# Side-chain substitutions in a minibinder against a Pseudomonas short-chain dehydrogenase

The target is a short-chain dehydrogenase from Pseudomonas, or possibly one domain of it.

Target sequence: MTQQYIPITGIDCLIPCLFIDKTAPLDVLHANGTARLLAVTQLLESLSRAEFKSADDTDLQHISNAAAILLRDSCDLLGVMGWRLQA

Starting binder sequence: MSEENKKAIEEFEEAAEEEGVDSDEILKIFADLIANLPPQMLAALNPFLVKYYEKYKEVNRLIKKQ

Computed backbone of the complex, before any changes:
Amino acid sequence: MTQQYIPITGIDCLIPCLFIDKTAPLDVLHANGTARLLAVTQLLESLSRAEFKSADDTDLQHISNAAAILLRDSCDLLGVMGWRLQA
Amino acid sequence: MSEENKKAIEEFEEAAEEEGVDSDEILKIFADLIANLPPQMLAALNPFLVKYYEKYKEVNRLIKKQ
Repeated sequence: MTQQYIPITGIDCLIPCLFIDKTAPLDVLHANGTARLLAVTQLLESLSRAEFKSADDTDLQHISNAAAILLRDSCDLLGVMGWRLQA
Repeated sequence: MSEENKKAIEEFEEAAEEEGVDSDEILKIFADLIANLPPQMLAALNPFLVKYYEKYKEVNRLIKKQ
């Protein structure tokens, strides 16, 4: 039995609560994945202009964690697209 | 640019070259991004960037098969 929804990759999550709709149109899945990648790119470009040297290690860790969440979600969206295309 | 960033760019470009996508715009975006990351951010993000590219190539291959 195949679920309509697939859980996104979670961190320290015993019960999943965020899901991707596997029946969403391919262009919607692609757009959402691309938007998250672009958000990471733009965030990091903005931080590069703000001279990272004034950021401490804790700030860089927080920024990295936020970007990793977006990238992980983007990877999951592309993975659903791949699965749809192989079916 | 740190040695870690150079190595990550080389690995990314090597994988893309094997797939014949050395002129792909997303390759350029990723290479530029990797080159500008502080080493601790690169360590946290590079695995996801590589994974994204692998899935992107897979999706593109499957779309062309359609």

All structures and outcomes here are computed predictions, untested by experiment.

## The binder's second and third helices and its tail

If Ile29→Phe and Met41→Glu were the only changes to the starting binder, would predicted binding stay the same? No, it would fall sharply. Ile29 in helix 2 rests on the target's Thr41, and Met41 in helix 3 lies against its Leu60, Ile63 and Ser64. The mutant has no reliable pose. Burying a charge in that largely nonpolar patch is plausibly costly, but either substitution could be responsible.

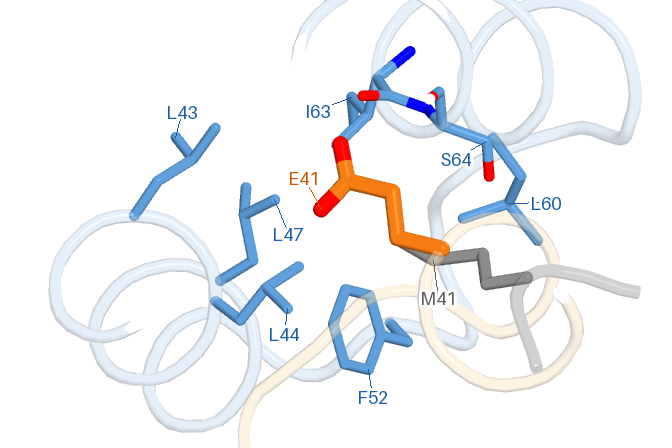
Met41→Glu overlaid on the earlier pose near target Phe52, Leu60 and Ile63, with the old side chain gray, the new one orange and target residues blue. In every panel, a dashed line is a polar contact in that particular model; some don't hold up in repeat predictions, and the text doesn't count them.

Relative to the working design, still the starting sequence, would Gln66→Ile be expected to raise or lower binding? Lower it, most likely. The binder's last residue, Gln66, touches the target's Leu85. Isoleucine might seem a natural partner for leucine, yet the mutant's placement is uncertain, and the contacts do not explain why.

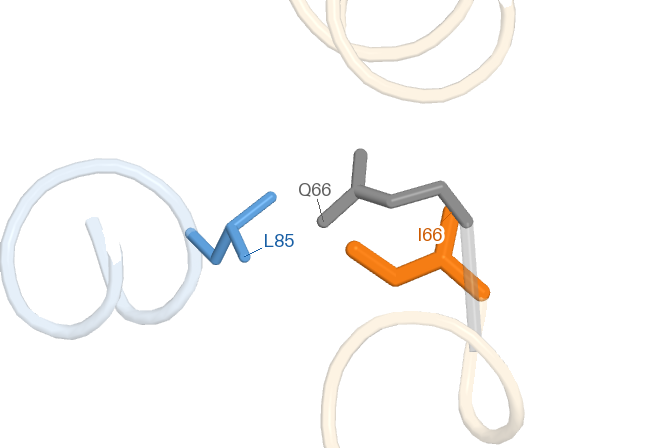
Gln66→Ile beside target Leu85.

Do Ile29→Leu and Lys55→Trp make the binder stick better? No, predicted binding worsens. Lys55 in helix 3 lies along the target's Cys75 and Leu78, where a rigid indole may fit less well than a flexible chain. Leucine also changes the shape facing the target's Thr41. With no dependable pose, the two effects cannot be separated.

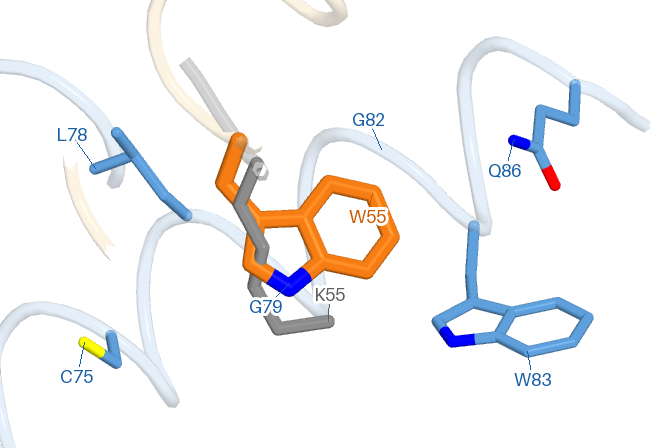
Lys55→Trp near target Cys75 and Leu78.

With Phe48→Trp and Glu58→Asn, would modelled binding remain the same? No, it would decrease. In helix 3, Phe48 sits against the target's Ala68, Leu71 and Arg72, while Glu58 only grazes its Gln86. The larger ring may be hard to accommodate, though the mutant is not placed clearly and neither substitution is tested alone.

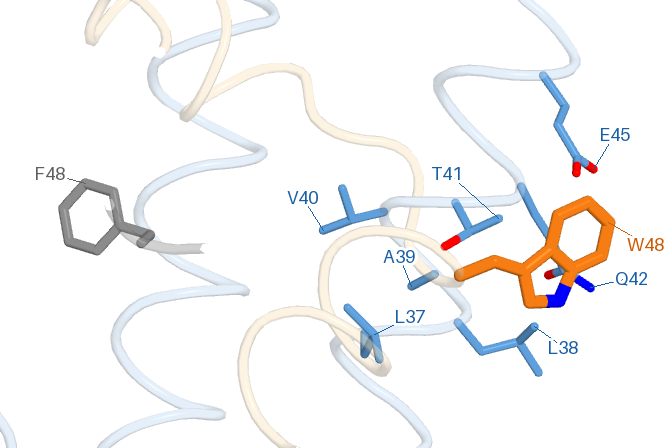
Phe48→Trp overlaid on the earlier pose, with target Leu37, Thr41 and Glu45.

## The middle of helix 3

Would Leu45→Phe be expected to raise or lower binding? Lower it, and by a lot. Leu45 nestles against the target's Ala67, Ala68 and Leu71, and the phenylalanine mutant has no convincing pose. Small alanines let a partner helix approach closely, so the likely problem is too little room for a ring.

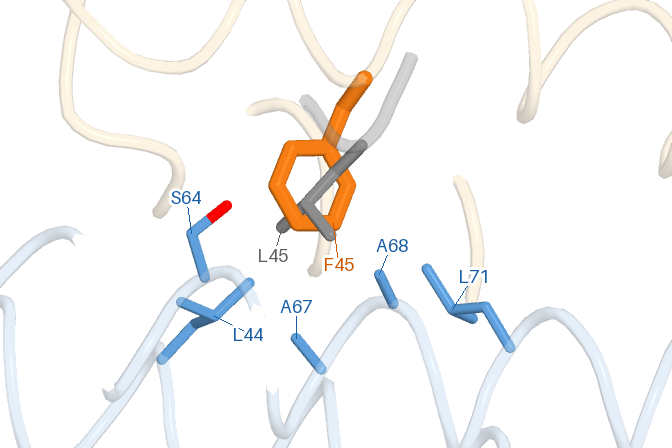
Leu45→Phe near target Ala67, Ala68 and Leu71.

Does Leu49→Phe help the binder hold the target? Yes, predicted binding improves. Both leucine and phenylalanine contact the target's Leu71, so no partner is gained. One helical turn from position 45, there may be space that a ring fills better. This mutant becomes the working design.

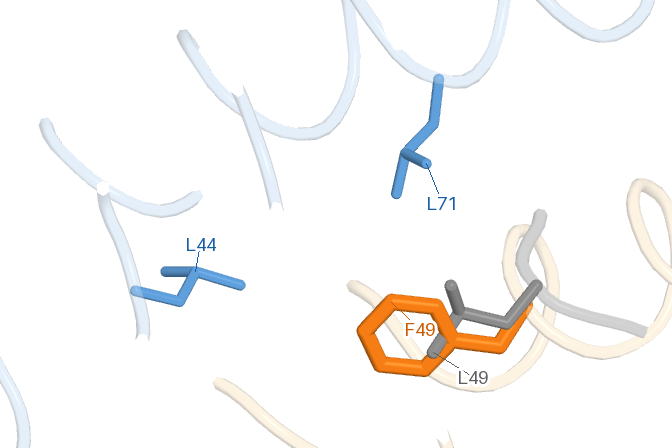
Leu49→Phe near target Leu44 and Leu71.

If Phe48→Tyr and Val59→Gln were the only differences from the working design, would predicted binding hold steady? No, it would drop steeply. Tyrosine adds a hydroxyl to the ring facing the target's Ala68, Leu71 and Arg72. Glutamine puts an amide where Val59 meets its Leu78 and Met81. Either polar group might be poorly satisfied, but no trustworthy pose is available to tell.

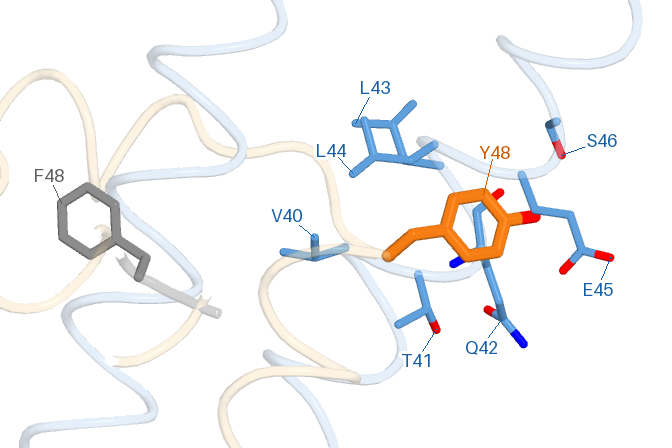
Phe48→Tyr overlaid on the earlier pose, with target Thr41, Leu44 and Glu45.

Would Met41→Ser with Leu45→Phe be expected to strengthen or weaken binding? Weaken it greatly. Serine is probably too short to replace Met41 against the target's Leu60 and Ile63, and Leu45 now lies by its Ser64, Ala67 and Ala68. The pose is unresolved. Leu45→Phe alone already fares badly in the starting binder, so this says little about serine.

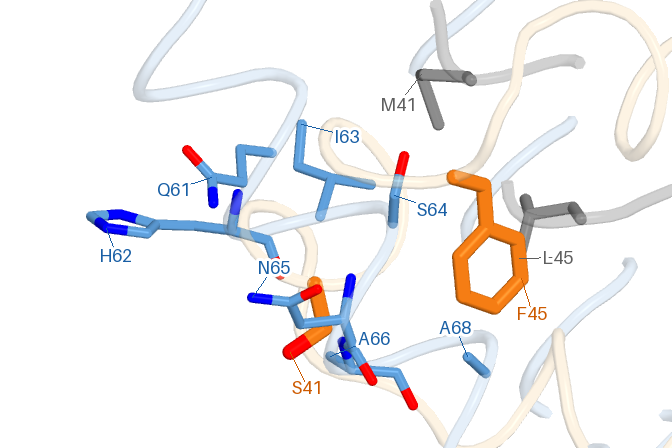
Leu45→Phe and Met41→Ser overlaid on the earlier pose near target Ile63, Ser64 and Ala68.

Does Tyr52→Arg give a tighter binder? No, predicted binding is far worse. Tyr52 spans two stretches of the target, touching Leu37 as well as Ser74, Cys75 and Leu78. The mutant cannot be positioned with confidence, plausibly because a flexible, charged chain is a poor replacement for a ring between leucines.

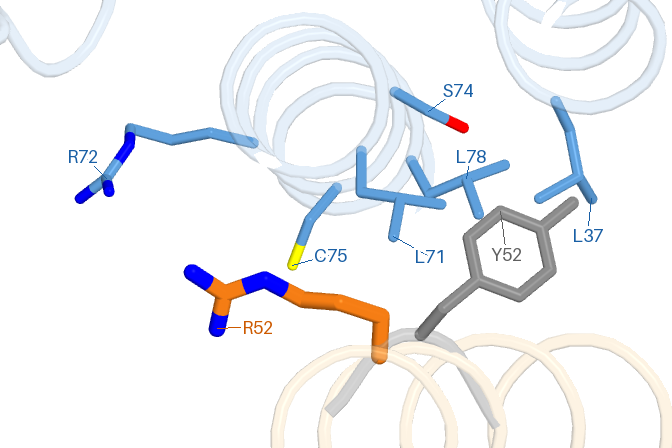
Tyr52→Arg near target Leu37, Ser74, Cys75 and Leu78.

## Contacts spread across the three helices

With Ile29→Arg and Phe48→Leu, would predicted binding be unchanged? No, it would increase. Where Ile29 rested on the target's Thr41, arginine forms a salt bridge with its Glu45. Leu48 keeps the ring's partners, Ala68, Leu71 and Arg72.

Helix 1 also engages, with binder Ala8 and Phe12 reaching the target's Leu26 and Ile9 reaching its Leu85. Binder Leu45, Phe49 and Gln66 lose their respective contacts with target Ser64, Leu71 and Leu85. The salt bridge is an appealing explanation, but credit belongs to the pair, and both are carried forward.

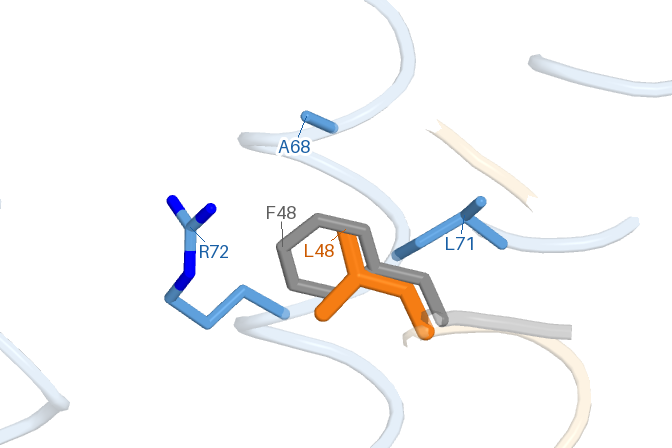
Phe48→Leu against target Ala68, Leu71 and Arg72.

Would Lys51→Glu be expected to raise or lower binding? Neither; it would likely leave binding about the same. Glutamate keeps this helix 3 position's contact with the target's Cys75 and adds a salt bridge to Arg72, while binder Tyr56 leaves target Leu78. An exposed ion pair may barely repay the water it displaces. Lys51 stays.

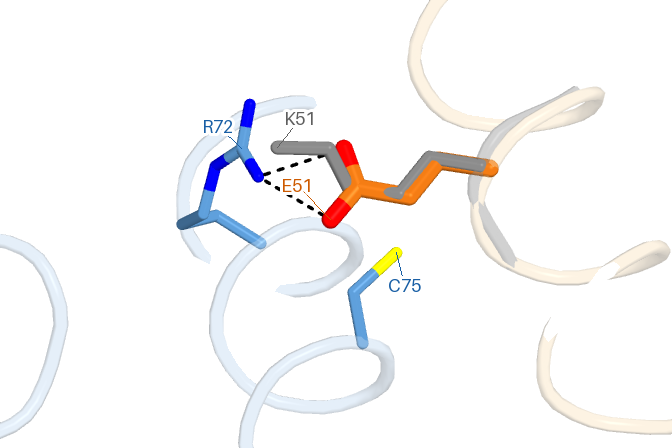
Lys51→Glu near target Arg72 and Cys75.

Does Phe12→Leu improve the binder's grip? Yes, binding is predicted to improve. Phe12 in helix 1 touches the target's Leu26, Asp27, His30 and Met81, whereas leucine keeps only Asp27 and His30. Binder Tyr56 and Ile63 lose contact with target Leu78 and Leu85, and binder Glu11 approaches the like-charged Asp27. These contacts do not explain the gain, though a smaller side chain may seat the helix more comfortably. Leu12 joins the working design.

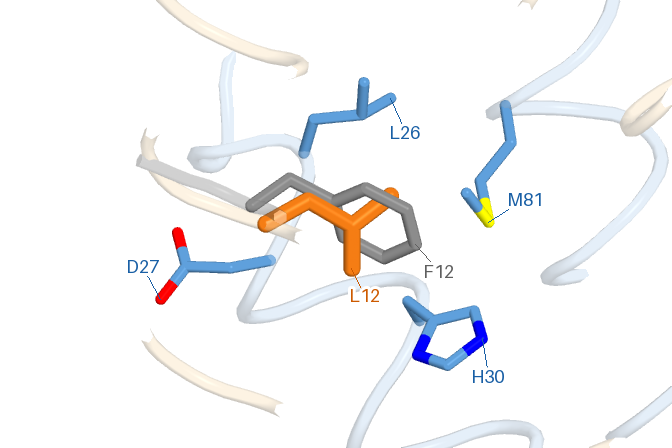
Phe12→Leu near target Leu26, Asp27, His30 and Met81.

## Polar contacts in and around the interface

If Ala44→Gln and Lys51→Glu were made together, would modelled binding remain the same? Yes, roughly. Ala44 in helix 3 hardly reaches the target's Ser64, while glutamine hydrogen-bonds to Gln61, Ser64 and Asn65 and leans on Ala68. Binder Asn36 and Pro38 pick up target Lys53. Glu51 touches the target's Cys75 but forms no salt bridge here. Neither substitution is kept.

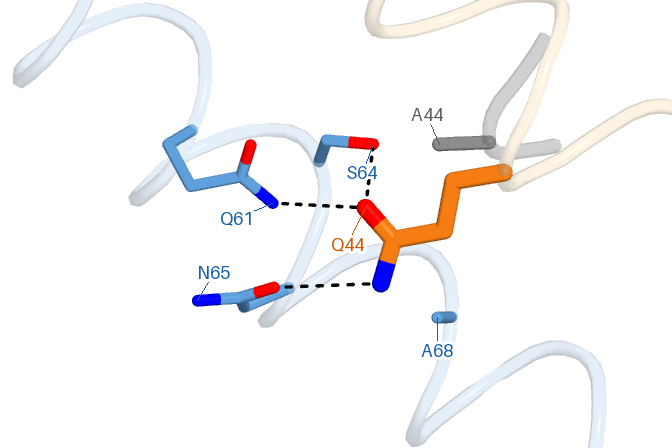
Ala44→Gln near target Gln61, Ser64, Asn65 and Ala68.

Would Asp22→Glu with Lys51→Glu be expected to raise or lower binding? Lower it, most likely. Binder position 22, in a loop, has no lasting target contact with either side chain, and Glu51 pairs with the target's Arg72. Binder Ser23 gains a hydrogen bond to target Thr34, but Ala8 and Ile9 lose target Leu26 and Leu85. An altered loop may shift helix 1.

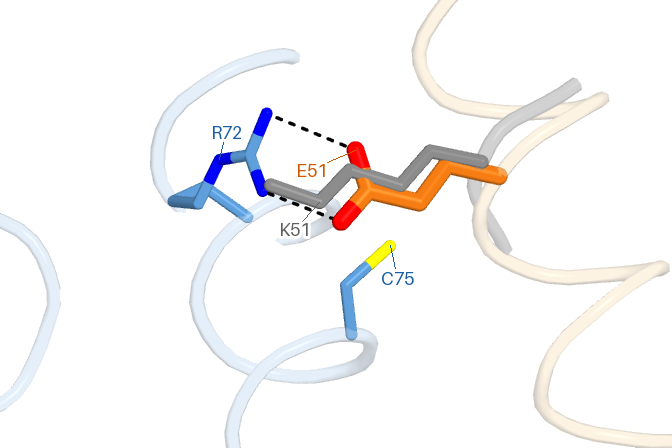
Lys51→Glu beside target Arg72 and Cys75.

Does Ala44→Gln alone make the binder stick better? No, predicted binding stays roughly where it was. Glutamine again hydrogen-bonds to the target's Gln61, Ser64 and Asn65, and binder Gln40 adds a bond to Gln61. These may merely replace bonds to water. Ala44 stays.

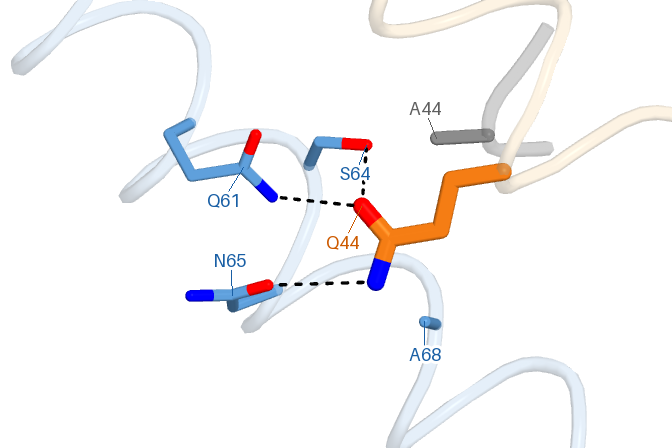
Ala44→Gln with target Gln61, Ser64, Asn65 and Ala68.

If Tyr52→Arg were the only difference from the present working design, would predicted binding remain the same? No, it would plunge. This time arginine is placed, keeping tyrosine's four target neighbours and hydrogen-bonding to Ser74. Binder Ile9, Leu33 and Gln40 lose target Leu85, Thr41 and Asp57, while Leu12 gains Met81. Both arginine mutants suggest that this site prefers an uncharged ring, even when the same neighbours can be reached.

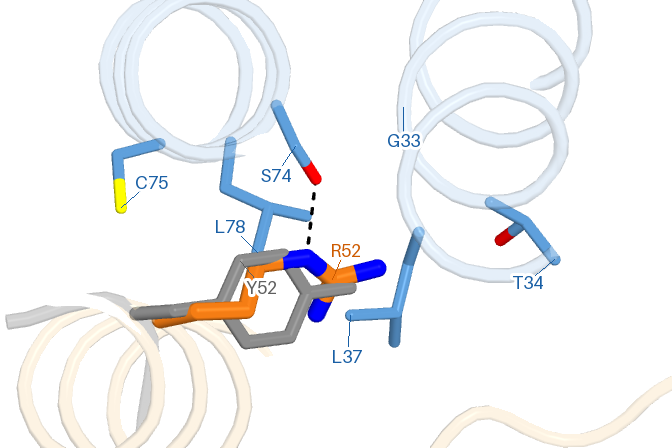
Tyr52→Arg among target Leu37, Ser74, Cys75 and Leu78.

Would Lys51→Glu alone now be expected to raise or lower binding? Neither, most likely. The salt bridge to the target's Arg72 returns and the Cys75 contact persists, while binder Leu37 loses target Phe52. Lys51 is retained. This neutral result suggests that the earlier decline with Asp22→Glu arises from the loop substitution, alone or in combination.

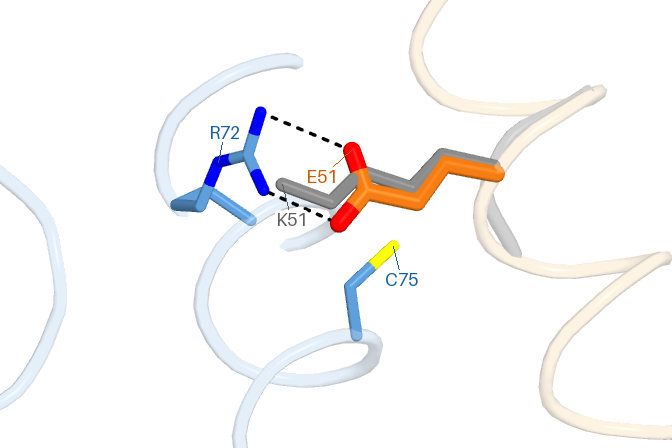
Lys51→Glu with target Arg72 and Cys75.

Does Asn5→Asp strengthen the interaction? No, predicted binding worsens. Asn5 in helix 1 touches the target's Leu85 and hydrogen-bonds to its backbone. Aspartate instead meets Leu26 and forms a salt bridge with Arg84, as binder Ala8 and Ile9 gain target Asp27 and Leu26. Lacking asparagine's amide donor, it may trade a well-placed bond for a less useful ion pair.

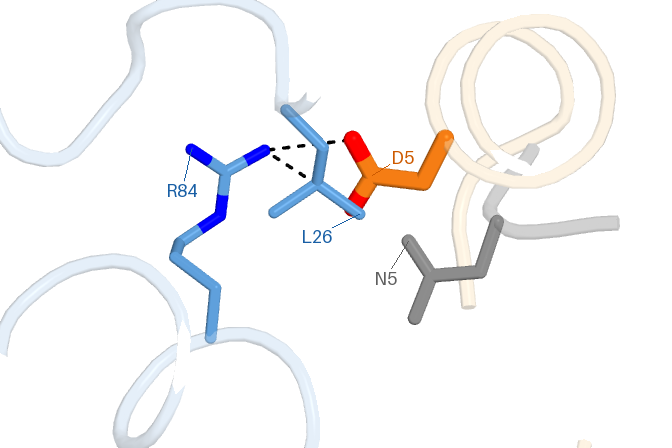
Asn5→Asp near target Leu26 and Arg84, with the old binder overlaid on the new pose.

## What this target wants from a binder

The best design carries Phe12→Leu, Ile29→Arg, Phe48→Leu and Leu49→Phe. Its predicted binding is far better than the starting binder's, and its interface is modelled with confidence.

Final binder sequence: MSEENKKAIEELEEAAEEEGVDSDEILKRFADLIANLPPQMLAALNPLFVKYYEKYKEVNRLIKKQ

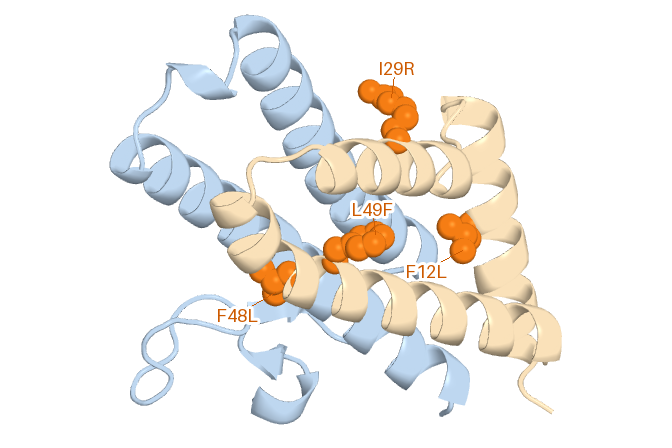
The final complex, with the target pale blue, the binder pale orange and the substituted side chains as orange spheres.

The predictions favor a mostly nonpolar stripe along binder helix 3. Met41 covers the target's Phe52, Leu60 and Ile63, Leu45 and Leu48 sit around its Ala68 and Leu71, Tyr52 spans its Leu37 and Leu78, and Val59 and Leu62 continue toward its Met81 and Leu85. Position 45 appears to need a modest aliphatic side chain and position 52 an uncharged ring. Phenylalanine is favored at 49, although it ends without a direct target contact.

In helix 2, Phe30 and Leu33 cover the surface around the target's Thr41, and Arg29 pairs with its Glu45, though Arg29 is supported only together with Leu48. In helix 1, leucine is preferred to phenylalanine at 12. The amides of binder Asn5 and Gln66, both hydrogen-bonded to the backbone of target Leu85, look worth keeping.

The predictions argue against phenylalanine at binder position 45, arginine at 52, aspartate at 5 and isoleucine at 66. Larger rings at 48, polar residues at 41 or 59 and glutamate at 22 are suspect, but appear only in paired substitutions. Extra hydrogen bonds at 44 or a salt bridge at 51 bring no predicted gain, so fit appears to matter more here than added contacts.